Shaping a minibinder against an IS200/IS605 family transposase

How can a small helical protein grip a surface that mixes greasy side chains with amides, charges and exposed backbone? Nonpolar groups gain from being covered, while polar groups that lose their water need new partners. This is the problem posed by a site of helices and strand on an IS200/IS605 family transposase from Bacteroidales.

Target sequence: MSYTNLLYHIIFRTKDSLKTINLVNAPLLYNYIFGICRNKSCKLYRIGGVTDHIHIFAGLPPTLCVSDFVKLIKTESNKFMKNHRTEFPKFGGWGTGYCALTYSSRDREMIINYIKQQPEHHLGLGYADELRELLEENDVSYNLDYFDKD

Starting sequence of the 91-residue binder: MASLENQAINVLYEFAKALGLGAEIIEFLRRQSQEGAPSPEEALEELSEEDVRTLLERLEQYREIIGGTTPAQERKLERIIRASREFLARR

This is the structural model for those sequences.
């Protein structure tokens, strides 16, 4: 019997950071993603975001690589939002790439609260600035010339 | 056109449908999304104690994982949770 607790904070943006996710209806999108997580044996702890990006905090099984998980989420949620134009009239697709950071179970509440505070966090902070802060906090190297590019 | 409160309940209704909750719980949420619906406190009396326990568990799960994205969504969610807890406390 193998025992795992693989907690991922995953972040990705709309194409070109356009503000195309209707925030009033965003819970329908989040609920759809929750269903995907259940079907793939992922435990979703928190999902949230604003009009131009989302945050997912989930535990993944060891047999599902993070790149496949993100690809599945983007593919299925893109179809969902494009099939629900009344609720998401401006959505034009996701950007390429994503951020994925791992945390211990001791960090769980901190990450959940960080995601809950997304609307307040972005009153004066853009996606690129938020991403840079997270990457620096987690010792992830990045190239300023290619930062935030699709 | 649904009111902001009706939109808030519609998200909860879709959540309950996705989880395959019992017909009485789904009907409760569907009715709560409609104009002229009785208050959550009144409408809960139509449900069994077991159904209210299931509803409360799922609403608390929803609040923790997804929550509302507007104050109206948050207020309606909290009202139904509070009403469910009070219903069960009287039992």
């Amino acid at each position: 019997m193998s025992y795992t607790n693989l907690l991922y904070h995953i972040i990705f943006r709309t194409k070109d950071s356009l503000k195309t996710i209707n925030l009033v209806n965003a819970p329908l999108l989040y609920n759809y993603i929750f269903g995907i997580c259940r079907n793939k044996s992922c435990k979703l702890y928190r999902i949230g975001g604003v009009t131009d990006h989302i945050h997912i905090f989930a535990g993944l099984p060891p047999t599902l690589c993070v790149s496949d998980f993100v690809k599945l989420i983007k593919t299925e949620s893109n179809k969902f939002m494009k099939n629900h134009r009344t609720e998401f009239p401006k959505f034009g697709g996701w950007g390429t790439g994503y951020c994925a950071l791992t945390y211990s179970s001791r960090d769980r509440e901190m990450i959940i609260n960080y995601i809950k505070q997304q609307p307040e966090h972005h009153l004066g902070l853009g996606y690129a600035d938020e991403l840079r802060e997270l990457l620096e906090e987690n010792d992830v190297s990045y190239n300023l010339d290619y930062f935030d590019k699709d | 056109m649904a009111s902001l409160e009706n939109q808030a309940i519609n998200v909860l209704y879709e959540f309950a449908k996705a989880l395959g909750l019992g017909a009485e719980i789904i009907e409760f949420l569907r009715r709560q999304s409609q104009e002229g619906a009785p208050s959550p406190e009144e409408a809960l009396e139509e449900l069994s104690e077991e159904d209210v326990r299931t509803l409360l568990e799922r609403l608390e799960q929803y609040r923790e994982i997804i929550g509302g994205t507007t104050p109206a969504q948050e207020r309606k969610l909290e009202r139904i949770i509070r009403a469910s807890r009070e219903f069960l406390a009287r039992r």

All structures and binding outcomes here are computed predictions, not laboratory measurements.

At the start, the binder's first helix lies against target Pro27, Leu28, Asn31 and Phe34. The end of its fourth helix meets target Leu44, Arg46 and Ile47 on a strand, and the following loop reaches target Leu23 and Val24. Each step mutates the best design so far, called the template.

The first step, F15D, is predicted to stabilize the complex. In the first helix, binder Phe15 packs against target Asn31 and Phe34, whereas Asp only grazes target Asn31 and Arg38. Meanwhile binder Val11 gains contact with target Asn31. A polar side chain may suit the neighboring amide better than a bulky ring does. The mutation enters the template.

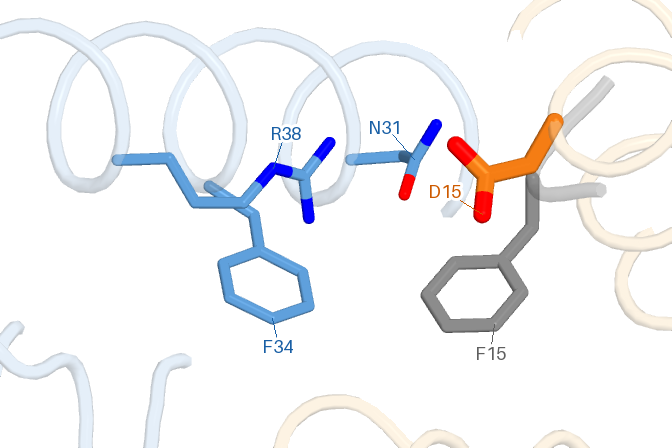
F15D beside target Asn31, Phe34 and Arg38, with the old side chain gray, the new one orange and target residues blue. In every panel, a dashed line is a polar contact in that particular model; the description keeps to bonds found in a majority of the models.

A8S + Q61N + Q73D gives a poorer predicted binder. Binder Ala8 and Gln61 lose their light touches on target Pro27 and Phe34. In the fifth helix, binder Gln73 hydrogen-bonds to the backbone of target Val24, a bond the shorter Asp does not make. Binder Thr69 also loses its bond to target Leu23. These losses could explain the result, but no single mutation can be blamed, and the template stays.

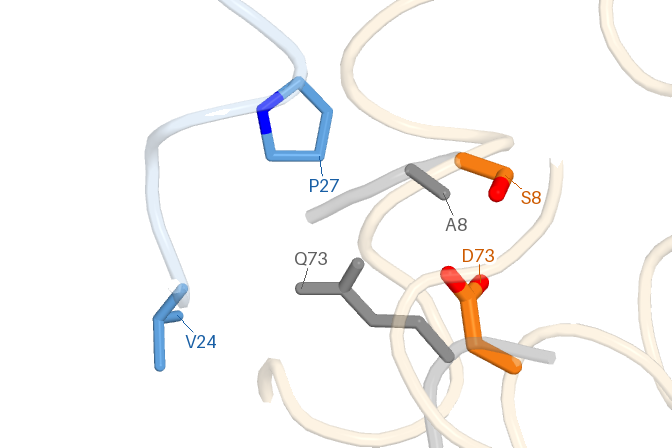
Q73D and A8S with target Val24 and Pro27.

V11A + E64I + I65L is predicted to be severely damaging, leaving no reliable binding arrangement. In the template, Val11 rests on target Pro27, Leu28 and Asn31. Binder Glu64 forms a salt bridge with target Lys116, and binder Ile65 packs against target Phe34 and Leu44 while pairing its backbone with target Ile47. Shrinking one side chain, neutralizing another and reshaping the third may each contribute.

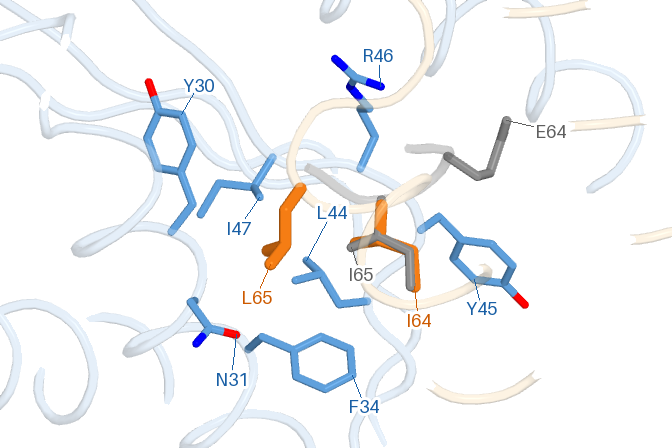
I65L and E64I with target Tyr30, Asn31, Phe34 and Leu44 through Ile47.

E64L + I65V + T69A comes out far behind in the prediction, and the binder's placement is again uncertain. Leu cannot form a salt bridge, and Val offers less nonpolar surface than Ile. Ala lacks the hydroxyl with which the binder's loop residue Thr69 bonds to the backbone of target Leu23. Their separate costs are unknown.

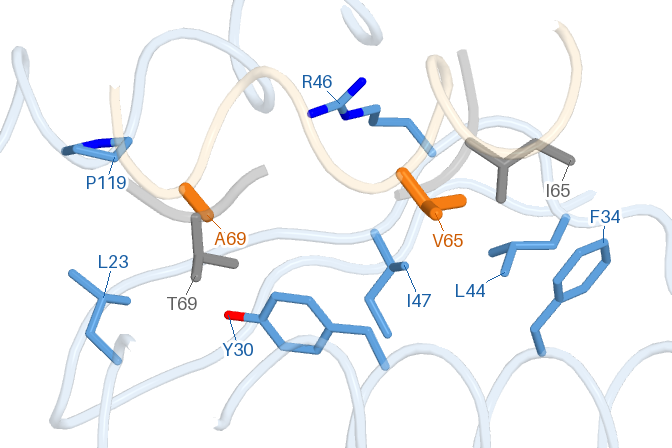
I65V and T69A, laid onto the template's pose, near target Leu23, Tyr30, Phe34, Leu44, Arg46 and Ile47.

G22S + E35P + I80V is predicted to be advantageous. Binder positions 22 and 35 lie in loops and position 80 in the fifth helix, and none steadily touches the target before or after. Binder Gln7 gains packing on target Pro27, but the contacts do not really explain the improvement. Ser and Pro restrict a backbone more than the residues they replace, so an effect on the fold is conceivable. All three are carried forward.

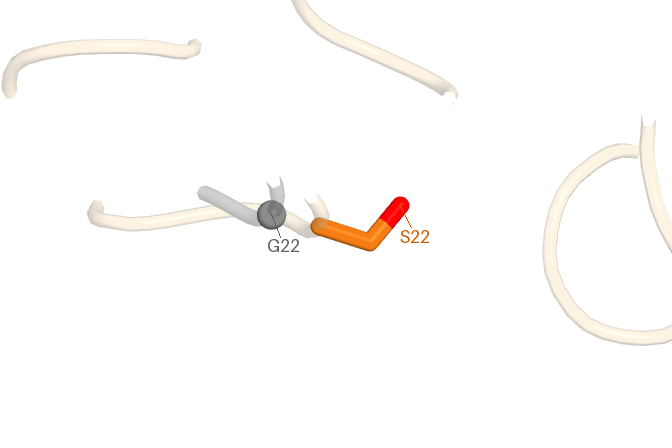
G22S, with no target residue close enough to draw.

A2P is predicted to be tolerated, with no clear gain. Neither Ala nor Pro at this loose end of the binder makes lasting contact with the target, so the template keeps Ala.

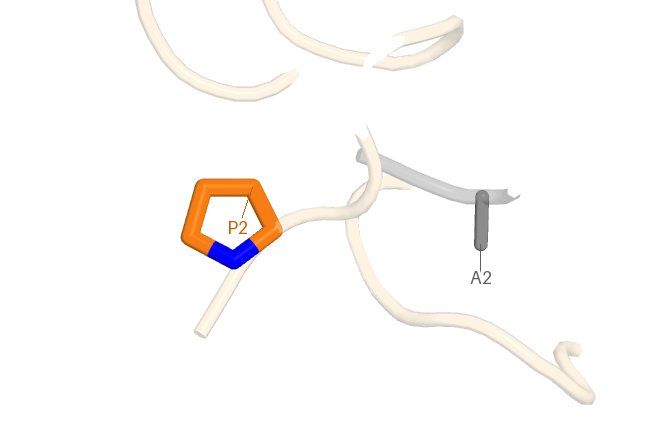
A2P, with the old binder laid onto the new pose and no target residue nearby.

D15Q yields a better predicted binder. In the current template, Asp15 hydrogen-bonds to target Asn31, and Gln does the same, so the contacts alone do not account for the gain. Gln is longer, uncharged and more comfortable in a helix, and it may make the bond with better geometry or a smaller cost for shedding water. Gln15 joins the template.

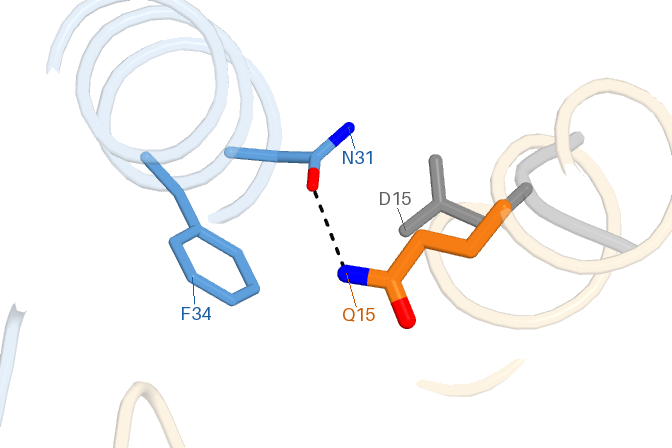
D15Q beside target Asn31 and Phe34.

Q7I leaves the prediction about level. In the binder's first helix, Gln7 hydrogen-bonds to target Asn25 and packs against Pro27 and Leu28. Ile gives up the bond and lies against target Val24 and Pro27. Nonpolar contact appears to make up for the polar loss, but Gln stays.

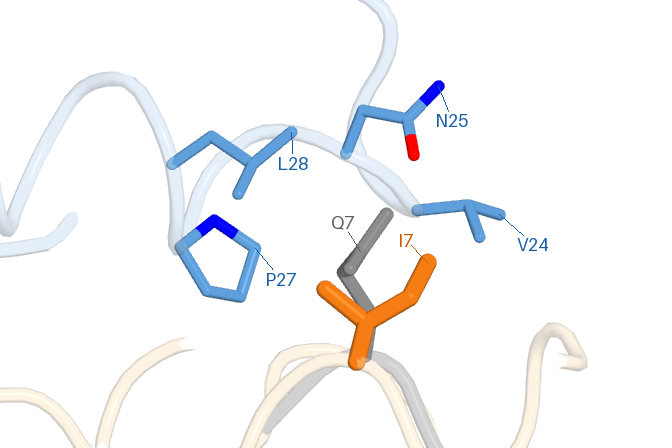
Q7I with target Val24, Asn25, Pro27 and Leu28.

E24A makes no appreciable difference to predicted binding. This position in the binder's second helix has no steady target partner with either side chain, and the mutation is not kept.

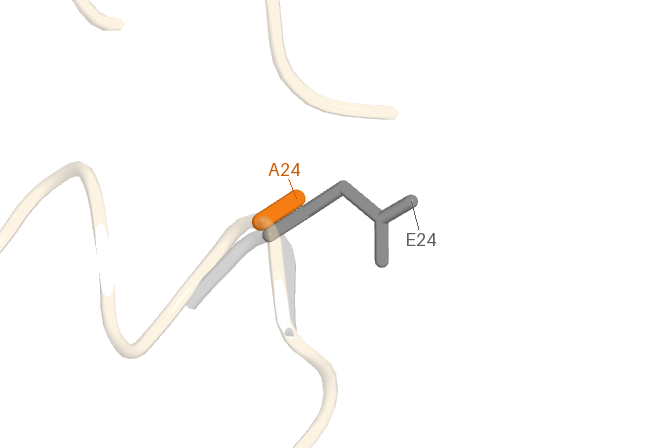
E24A, with no target residue within drawing range.

V11I is predicted to destabilize the complex. Ile touches the same target residues as binder Val11, namely Pro27, Leu28 and Asn31. Its extra carbon finds no new partner, which suggests that Val already fills the available space.

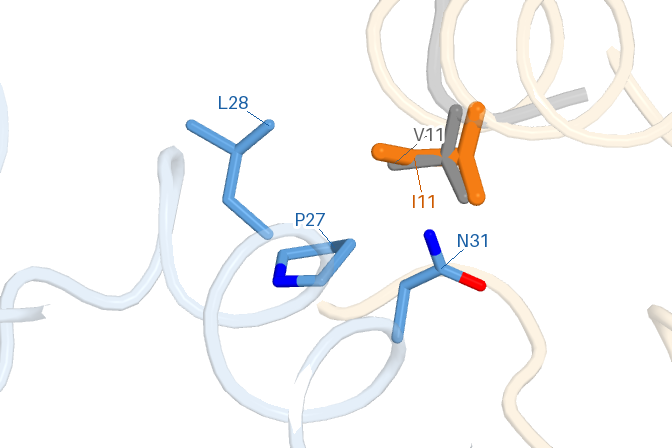
V11I against target Pro27, Leu28 and Asn31.

With V11L, the design falls far behind in the prediction. Leu also keeps Val's partners, but binder Gln7 loses its packing on target Pro27. Leu branches farther from the backbone than Val and may hold the helix slightly off the target. Being more hydrophobic is not enough here.

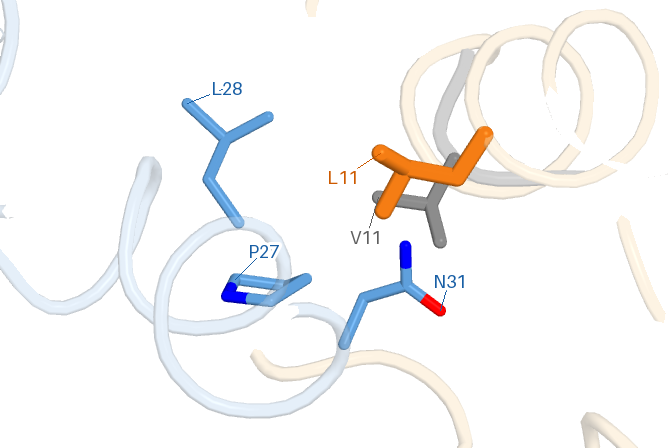
V11L against target Pro27, Leu28 and Asn31.

V11A + Q15N + T70V makes a much poorer predicted binder. Ala11 still touches target Asn31 but no longer covers Pro27 or Leu28. Asn15 retains the hydrogen bond to target Asn31, and Val70 in the binder's loop adds target Pro27 to the Val24 contact that Thr makes. Binder Leu4 and Gln7 also lose contacts. A loosened first helix is a plausible cause, although the combination cannot pin it on Ala11.

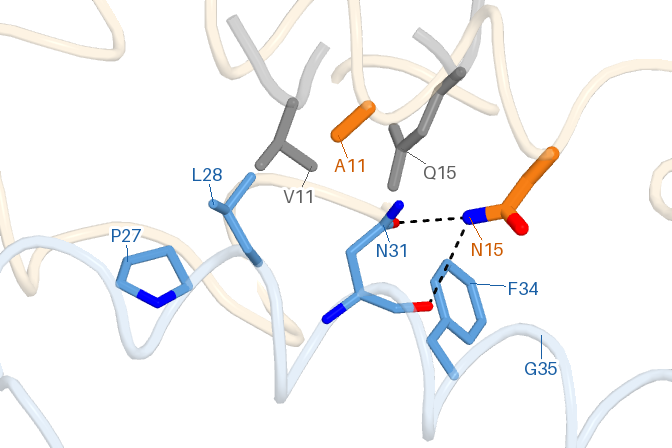
V11A and Q15N with target Pro27, Leu28, Asn31, Phe34 and Gly35.

Q15T comes out behind in the prediction. Where binder Gln15 hydrogen-bonds to target Asn31, Thr only brushes it. Thr is polar but probably too short, so reach seems to matter along with polarity.

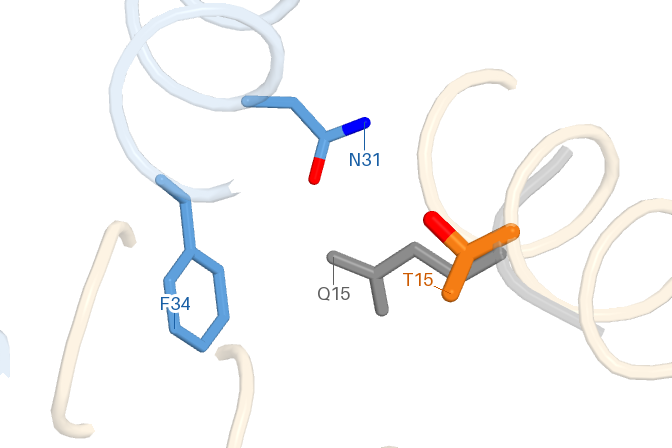
Q15T beside target Asn31 and Phe34.

Y62W is predicted to destabilize the complex greatly. Tyr62, in the binder's fourth helix, scarcely meets target Pro27. Trp packs against it, while binder Gln7 loses its own contact with that proline. The larger ring may crowd the space between the binder's helices and the target, so a new contact need not be a benefit.

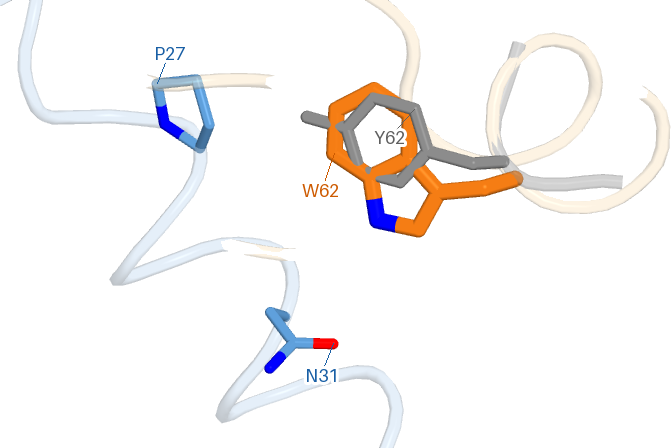
Y62W near target Pro27 and Asn31.

E64R + I65E + T70A is predicted to be highly damaging, and no trustworthy complex emerges. In the template's arrangement, Arg64 would replace attraction to target Lys116 with repulsion, although target Glu109 is also near. Glu65 would press a charge against target Phe34 and Leu44, and Ala70 would offer less surface to target Val24. Any of these could matter.

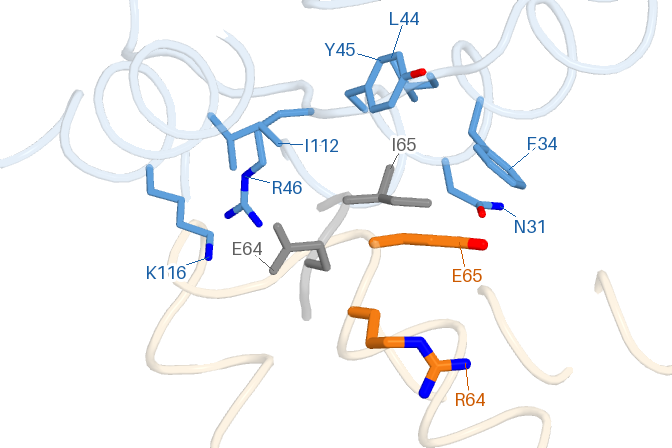
I65E and E64R with target Asn31, Phe34, Leu44, Tyr45, Arg46, Ile112 and Lys116.

V11R is a far poorer predicted binder than the template. Arg still touches target Pro27, Leu28 and Asn31, but binder Gln7 loses its packing and binder Thr69 leaves target Tyr30. A long, charged side chain seems ill suited to this snug, largely nonpolar spot, consistent with the other enlargements of Val11.

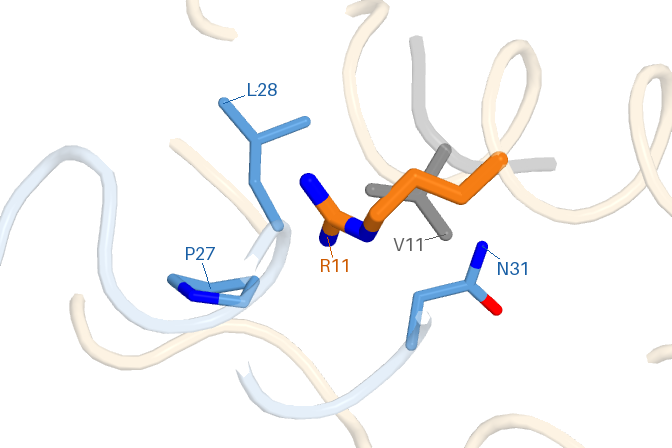
V11R against target Pro27, Leu28 and Asn31.

For Q7R + E64L + Q73L, the prediction drops far behind, with no dependable placement of the binder. Leu can supply neither Glu64's salt bridge to target Lys116 nor Gln73's hydrogen bond to target Val24, and Arg replaces the amide that bonds to target Asn25. Binder Ile65 is intact this time, which strengthens suspicion of the change at position 64 without isolating it.

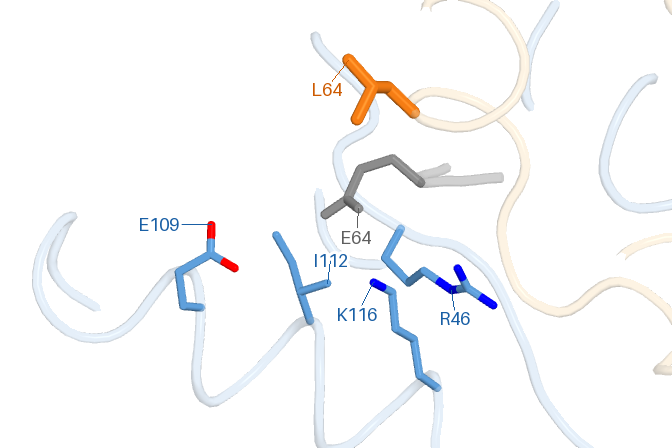
E64L, laid onto the template's pose, with target Arg46, Glu109, Ile112 and Lys116.

Q7M is predicted to be tolerated, with little change either way. Met trades Gln's hydrogen bond to target Asn25 for packing and still covers target Pro27 and Leu28. As with Ile, the exchange seems even, and the template keeps Gln.

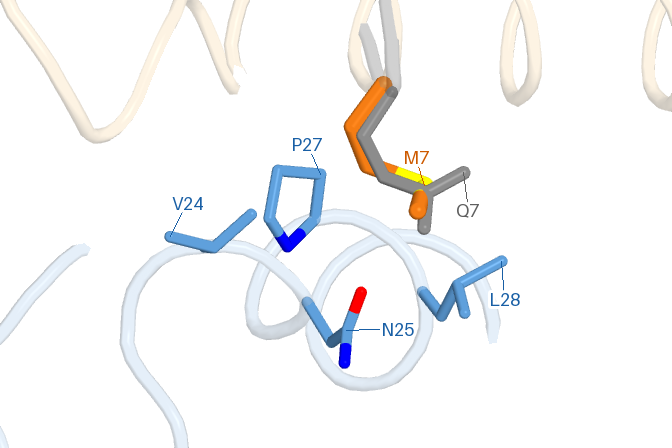
Q7M with target Val24, Asn25, Pro27 and Leu28.

The best design overall carries F15Q + G22S + E35P + I80V. It comes out far ahead of the start in the prediction, and its interface is modelled with confidence.

Final sequence: MASLENQAINVLYEQAKALGLSAEIIEFLRRQSQPGAPSPEEALEELSEEDVRTLLERLEQYREIIGGTTPAQERKLERVIRASREFLARR

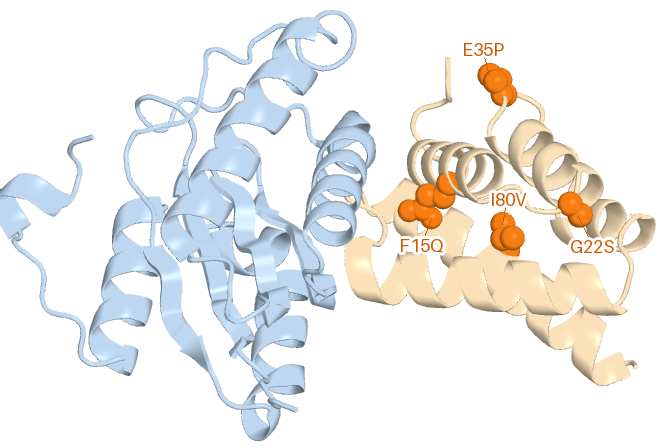
The final complex, with the target pale blue, the binder pale orange and side chains that differ from the start as orange spheres.

Along the binder's first helix, the predictions favor a compact Val11 against target Pro27, Leu28 and Asn31, and a Gln15 that reaches target Asn31 with a hydrogen bond. Position 7 is more permissive, accepting Gln, Ile or Met. The predictions disfavor Ile, Leu or Arg at 11, Phe or Thr at 15, and Trp in place of Tyr62.

At the target's strand, the favored design hydrogen-bonds through its backbone to Arg46 and Ile47. It sets binder Glu64 opposite target Lys116, nonpolar Ile65 against target Phe34 and Leu44, and Ile66 against target Tyr30 and Asn31. Binder Thr69 and Gln73 bond to the backbone of target Leu23 and Val24, with Thr70 packing alongside. Where these residues are mutated it is only in combinations, so their individual worth is uncertain, but every variant lacking Glu64 loses its reliable pose. Overall, the predictions favor preserving this network, matching side-chain size to the space available, and giving the target's polar groups partners that can reach them.